# Nanobody mutations at the surface of a Maricaulaceae plasmid stabilization protein

The surface covered by the nanobody ran along one helix of the target, a plasmid stabilization system protein from Maricaulaceae, and extended onto an adjoining loop and a nearby strand. The helix presented polar and charged side chains, while the loop offered aromatic ones.

Target sequence, possibly a single domain: MRIELSTRAAADLRNLYLQGAEDFGILQAENYLATLEDSLRLIGEFPYAGTAGNSTDPTLRAYSVKSHRILYRIRDGSVPLIIRILHARQLPPELA

Starting nanobody (VHH): QVQLQESGGGLVQPGGSLRLSCAASGSISSSDVVGWYRQAPGKQREPVAISVTPDNTFYAEPVKGRFTISRDNAQNKVYLQMNSLKPEDTAVYYCWLRAEDLPRPSWGQGTQVTVSS

Folding the sequences together gives this model.
């Protein structure tokens, strides 16, 4: 696998799916999840495709997809670590 | 679903150049992600180049400095300029598009590129 998914990011995906299914129905939640999973694949294939956050940690990047952002860290000698998958309004200030 | 058709493949000598084209059946917007992948015989398909926006392009390490992805959204076309070709670039090249409003990417049928003396 070209990325590593943290425990928190895995929980973010589950919660995002459950909330989406409740709000918009199962088909829409599955389609949204498919888009998120494709974006995770792109991050693994092209780690610099996300944008750098603010300047406090140069290894952190965020990849925007729909109304969410995938927060991840580029690591020397390892695949990118997916830290969080948050709604854009939930992103910490140092990553907005 | 967007349909994609590649063209411009062929036989070329090492050191030569080719330009691949990919025609899309629908509109390509600046929010769409487009790219090129390739598959050599007996190997897994691998990424070559991606354009996240018209201004943000990224390349796999083996092709950096030699290949350039570009697009013409007005003509619904994506291009791959391949310079300084090497025998290890021999593969079927696939155009790839993830439309903003679709959950899954579209793939072309592929065009053969052969780099040989």

All structures and binding effects described here were computed predictions, not measurements. Residues were numbered sequentially along each chain, without an antibody numbering scheme. Each mutant was built on and compared with the current lead, the best design up to that point.

## CDR2 and CDR3 along the helix and loop

The mutation Ile50→Leu altered a CDR2 residue that rested against target Leu42 and Phe46. The mutant's predicted affinity for the target increased, and it became the current lead. Leucine kept both partners, so the contacts alone did not explain the gain, although its different branching may have suited this hydrophobic patch.

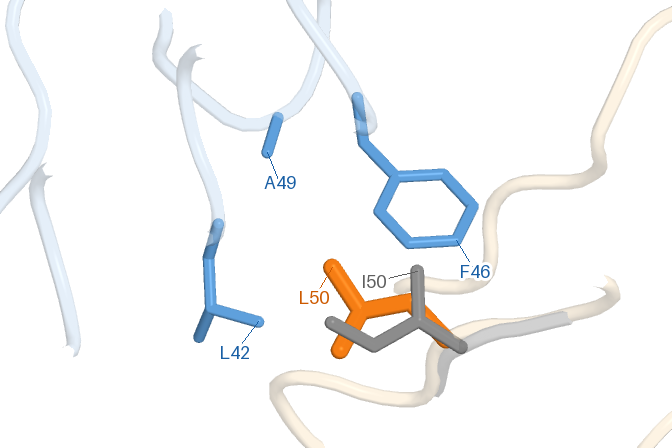
Ile50→Leu beside target Leu42, Phe46 and Ala49, with the old side chain in gray, the new one in orange and target residues in blue. In every panel, a dashed line is a polar contact in that particular model; the text follows the consensus of the predictions, so the two can differ.

Pro105→Trp replaced a CDR3 proline lying against target Asp38. With this mutation, the target was expected to be held far more weakly. No reliable binding arrangement emerged, perhaps because the indole was too bulky or the loop needed proline's rigidity.

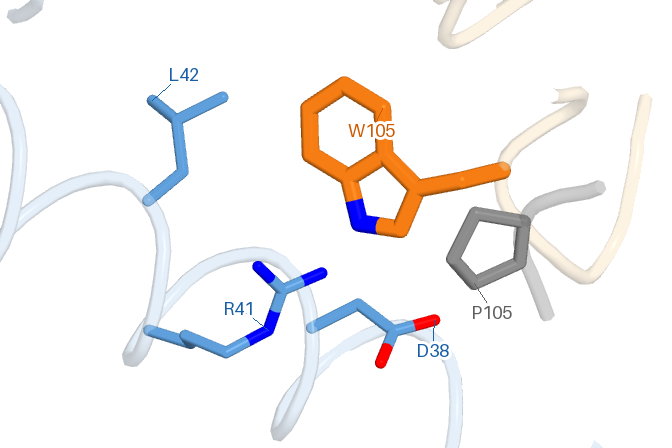
Pro105→Trp with target Asp38, Arg41 and Leu42.

Phe58→Met exchanged a CDR2 ring that contacted target Phe46, Tyr48 and Ala49. The computed affinity showed a steep decline from the current lead. The mutant could not be placed with confidence, suggesting that a flexible hydrophobic chain did not replace what the ring supplied.

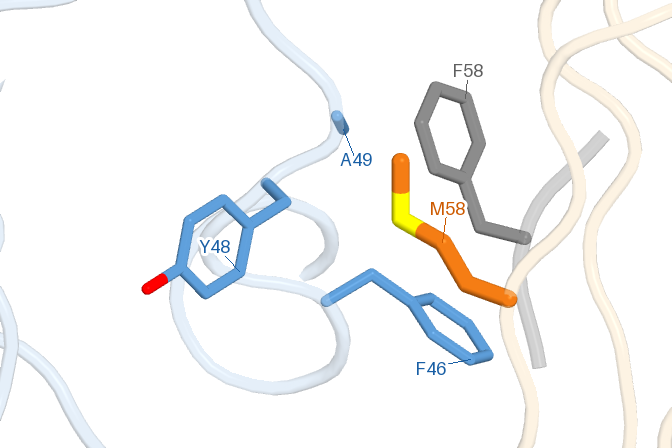
Phe58→Met with target Phe46, Tyr48 and Ala49.

Pro103→Tyr changed a CDR3 residue that touched target Asn31 and hydrogen-bonded through its backbone to Thr35. Binding was predicted to improve, and this mutant became the current lead. Tyrosine retained those contacts, reached target Tyr32 and Lys66, and hydrogen-bonded to Gln28. Binder Leu102 also gained a backbone hydrogen bond to Lys66. A long aromatic side chain with a polar tip probably suited this partly polar end of the site.

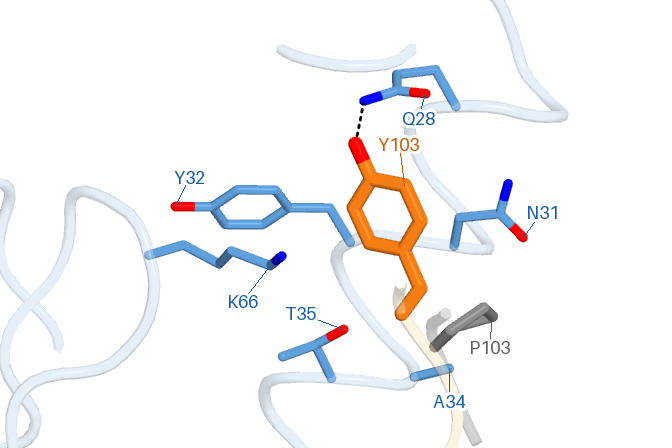
Pro103→Tyr with target Gln28, Asn31, Tyr32, Ala34, Thr35 and Lys66.

## CDR3 at the middle of the helix

Trp96→Phe shortened a CDR3 side chain that leaned on target Leu42. Modelled binding dropped sharply. Phenylalanine only grazed Leu42 and the nanobody shifted on the target, so the smaller ring apparently gave up packing without offering anything in exchange.

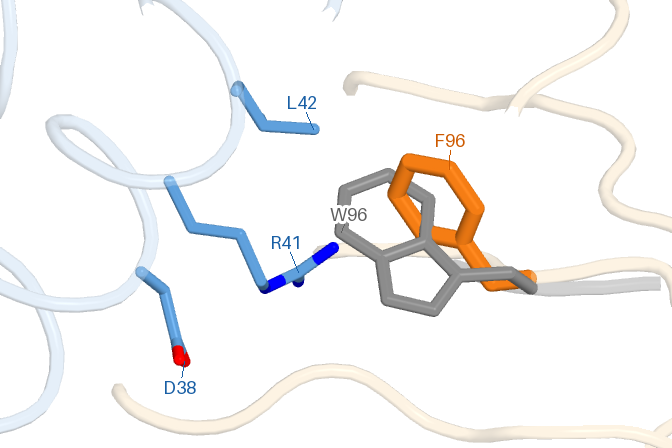
Trp96→Phe with target Asp38, Arg41 and Leu42.

Arg98→Lys altered a well-connected CDR3 residue. In the current lead, the arginine lay against target Thr35 and Asp38, formed a salt bridge with Asp38, and hydrogen-bonded to Ser39 and the Thr35 backbone. The mutant's predicted affinity decreased greatly. Lysine made only marginal contact with Thr35 and Asp38, and hydrogen bonds from binder Tyr37 to target Arg41 and from binder Arg104 to target Asn31 disappeared. Positive charge alone seemed insufficient, probably because arginine's guanidinium group can engage several acceptors at once.

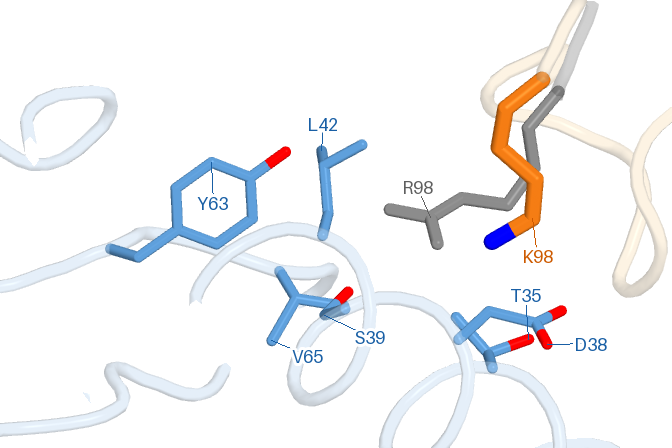
Arg98→Lys with target Thr35, Asp38, Ser39, Leu42, Tyr63 and Val65.

Arg98→His put an imidazole in place of the same partner of target Thr35, Asp38 and Ser39. The modelled hold on the target was much weaker, and the orientation was uncertain. Histidine, shorter and mostly uncharged, was presumably unable to reproduce the network.

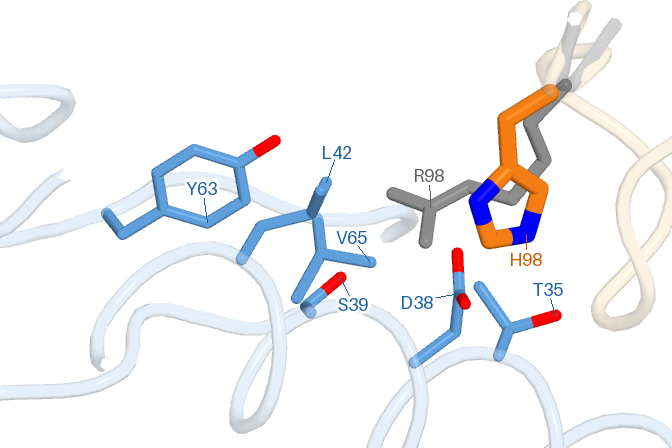
Arg98→His, laid onto the earlier design's pose, with target Thr35, Asp38, Ser39, Leu42, Tyr63 and Val65.

## The hydrophobic patch and the start of the helix

Leu50→Ile restored the original CDR2 residue against target Leu42 and Phe46, now with Tyr103 present in the binder. Predicted affinity fell far below that of the current lead, and no dependable complex was obtained. The direction agreed with the earlier preference for leucine. The contacts did not explain the size of the loss, since the starting design had accommodated isoleucine.

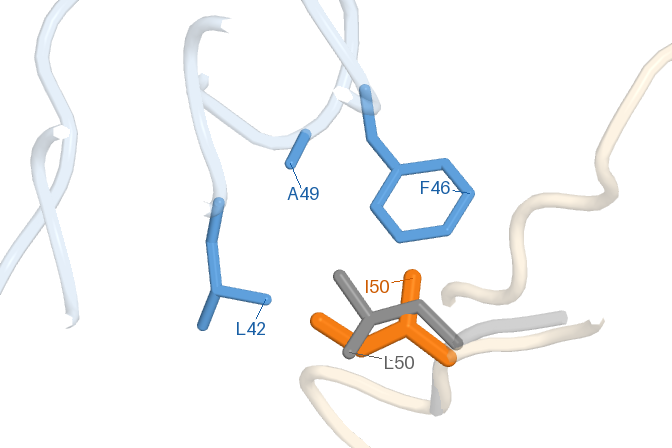
Leu50→Ile with target Leu42, Phe46 and Ala49.

Tyr103→Ile replaced the CDR3 side chain that hydrogen-bonded to target Gln28 and met Asn31, Tyr32 and Lys66. Binding was predicted to be severely compromised. The model did not settle on a trustworthy placement. Isoleucine lacked tyrosine's reach and hydroxyl, and its branching may have suited the loop less well than either tyrosine or proline.

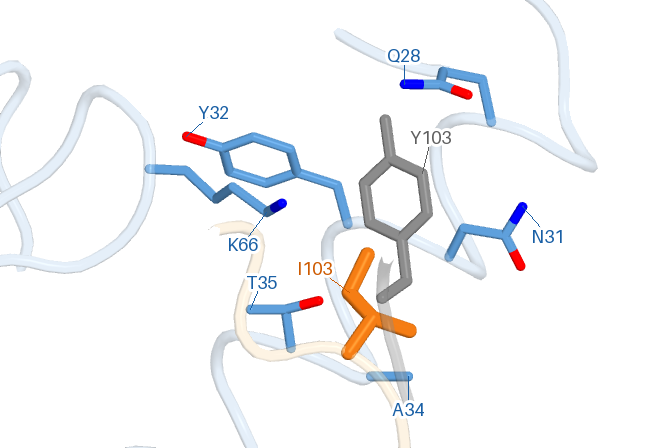
Tyr103→Ile, laid onto the earlier design's pose, with target Gln28, Asn31, Tyr32, Ala34, Thr35 and Lys66.

Phe58→Val placed a small branched residue where the CDR2 ring met target Phe46, Tyr48 and Ala49. Computed binding dropped steeply, leaving no convincing pose. Valine presumably covered less of the target loop, and its side chain could form no hydrogen bond to compensate.

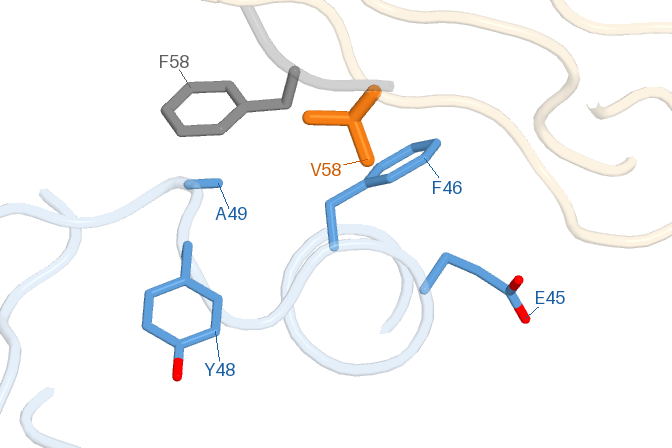
Phe58→Val with target Glu45, Phe46, Tyr48 and Ala49.

Tyr103→Asp introduced a carboxylate where the binder's tyrosine spanned target Gln28, Asn31, Tyr32 and Lys66. The mutant's expected affinity decreased markedly, and its position on the target was unresolved. Any attraction to Lys66 apparently failed to make up for the missing ring.

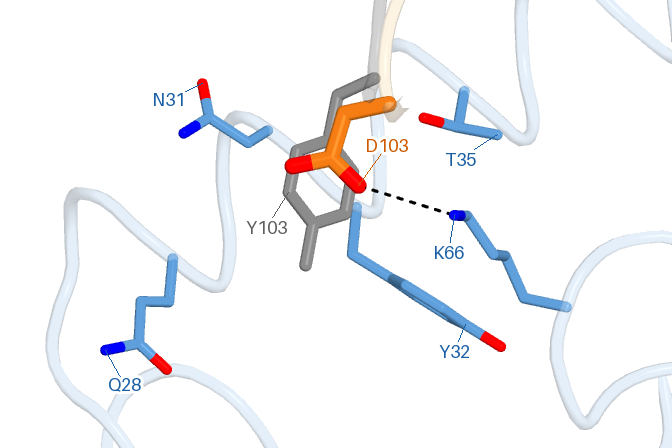
Tyr103→Asp with target Gln28, Asn31, Tyr32, Thr35 and Lys66.

## CDR3 across the helix and strand

Arg98→Thr shortened the binder side chain linking target Thr35, Asp38 and Ser39. The target was predicted to be held far more loosely. No credible complex resulted, consistent with a need for arginine's length, charge and multiple hydrogen-bond donors together.

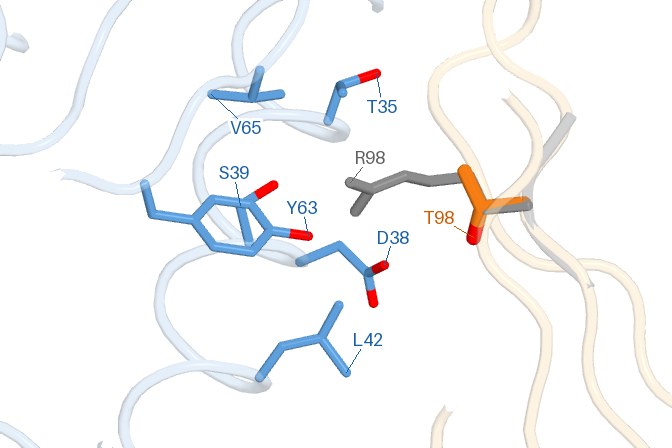
Arg98→Thr, laid onto the earlier design's pose, with target Thr35, Asp38, Ser39, Leu42, Tyr63 and Val65.

Pro105→Tyr substituted a phenol for the binder's proline next to target Asp38. The affinity prediction was a large decline from the current lead. As with tryptophan, the pose was unreliable, and these two bulky replacements could not distinguish crowding from lost loop rigidity.

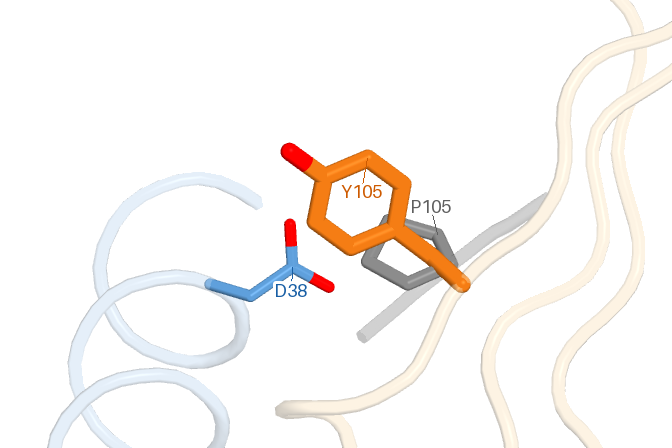
Pro105→Tyr, laid onto the earlier design's pose, with target Asp38.

Glu100→Leu changed a CDR3 residue whose contact was a backbone hydrogen bond to target Lys66. Modelled binding was badly impaired, with no well-defined placement. A backbone contact could in principle have survived, so it did not explain the result. Glutamate may have supported the loop's shape or offered a favorable charge near the lysine.

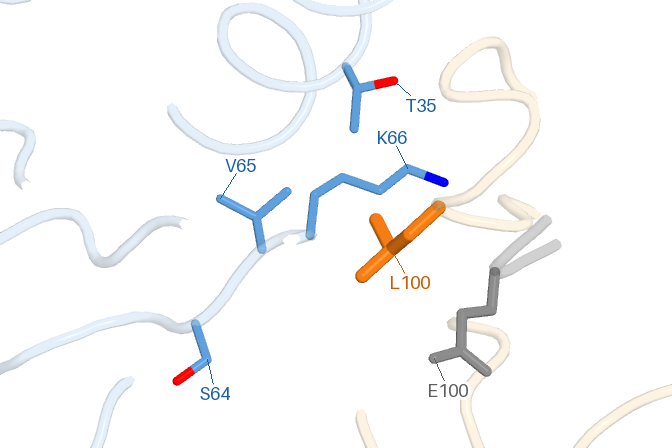
Glu100→Leu, laid onto the earlier design's pose, with target Thr35, Ser64, Val65 and Lys66.

Arg104→Val replaced a CDR3 side chain that hydrogen-bonded to target Asn31 and lay across Ala34. Predicted binding fell substantially. Valine lost the hydrogen bond and scarcely reached Ala34, suggesting that this position needed length and a polar end.

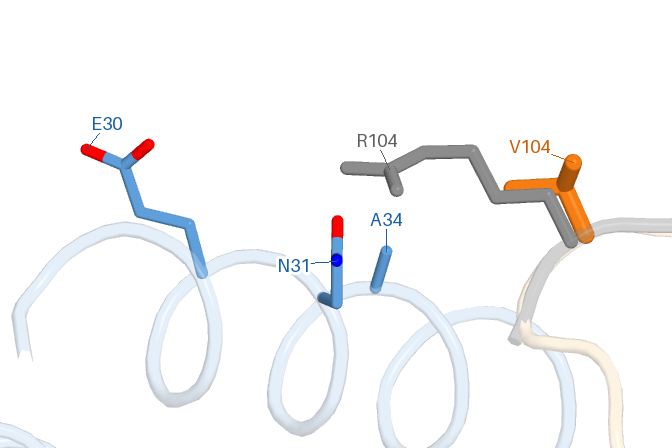
Arg104→Val with target Glu30, Asn31 and Ala34.

## The end of the helix and the adjoining loop

Trp96→Glu put an acidic residue in place of the binder's indole against target Leu42. The mutant's predicted affinity was roughly maintained, and the current lead was kept. Glutamate formed a salt bridge with target Arg41. Binder Arg98 gave up its salt bridge to Asp38 and hydrogen bond to Ser39, instead bonding to the Asp38 backbone, contacting Leu42 and approaching the like-charged Arg41. The new interactions probably offset the losses, a compensation that phenylalanine had not provided.

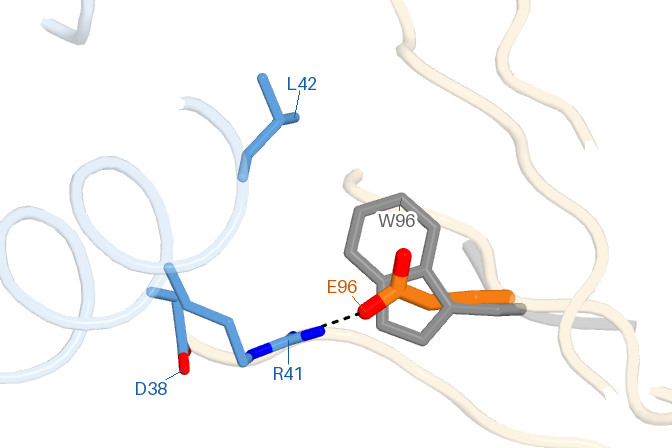
Trp96→Glu with target Asp38, Arg41 and Leu42.

Phe58→Asn placed a small amide where the CDR2 ring contacted target Phe46, Tyr48 and Ala49. The target was predicted to be held much more tightly, and the mutant became the current lead. Asparagine lost Tyr48 but kept the other two contacts and hydrogen-bonded to the Ala49 backbone. Binder Asn56 also bonded to that backbone, and binder Val52 met target Tyr63. The loop's backbone probably favored a polar partner, which neither methionine nor valine had supplied, and CDR2 may have settled closer as a result.

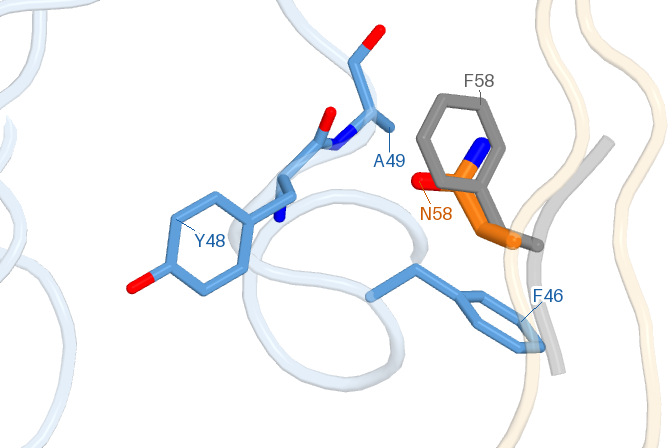
Phe58→Asn with target Phe46, Tyr48 and Ala49.

## The complete interface

The best design carried Ile50→Leu, Pro103→Tyr and Phe58→Asn. Its predicted binding was far better than that of the starting nanobody, and its interface was modelled with confidence.

Final sequence: QVQLQESGGGLVQPGGSLRLSCAASGSISSSDVVGWYRQAPGKQREPVALSVTPDNTNYAEPVKGRFTISRDNAQNKVYLQMNSLKPEDTAVYYCWLRAEDLYRPSWGQGTQVTVSS

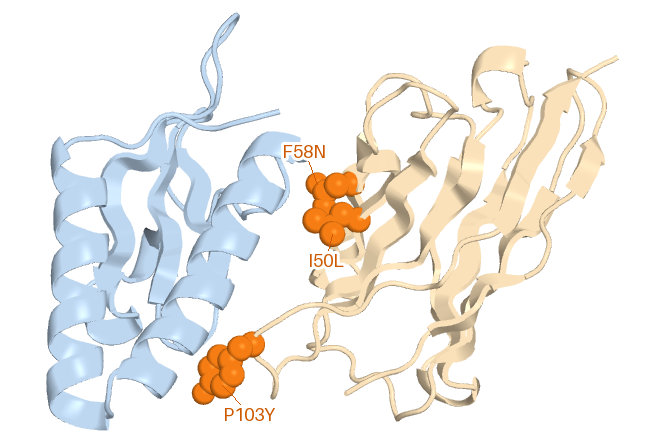
The final complex, with the target in pale blue, the binder in pale orange and side chains that differ from the start as orange spheres.

Along the target helix, the predictions favored a CDR3 with Arg98 at Thr35, Asp38 and Ser39, Tyr103 extending to Gln28, Tyr32 and Lys66, and Arg104 reaching Asn31. They also favored keeping compact Pro105 and acidic Glu100, whose backbone joined that of Leu102 in binding target Lys66. Position 96 accepted either tryptophan against target Leu42 or glutamate paired with Arg41.

In CDR2, the predictions favored leucine at position 50 on target Leu42 and Phe46, and a small hydrogen-bonding amide at position 58 facing the Ala49 backbone. Framework Tyr37 and Pro47 added contacts around target Arg41, Glu45 and Phe46, but were not varied.

The predictions disfavored shorter substitutes at binder positions 98, 103 and 104, large aromatics at 105, leucine at 100, and methionine or valine at 58. Even the conservative exchanges Arg98→Lys, Trp96→Phe and Leu50→Ile were predicted to be costly, suggesting that this surface needed the particular reach and shape of each side chain as well as its chemical class.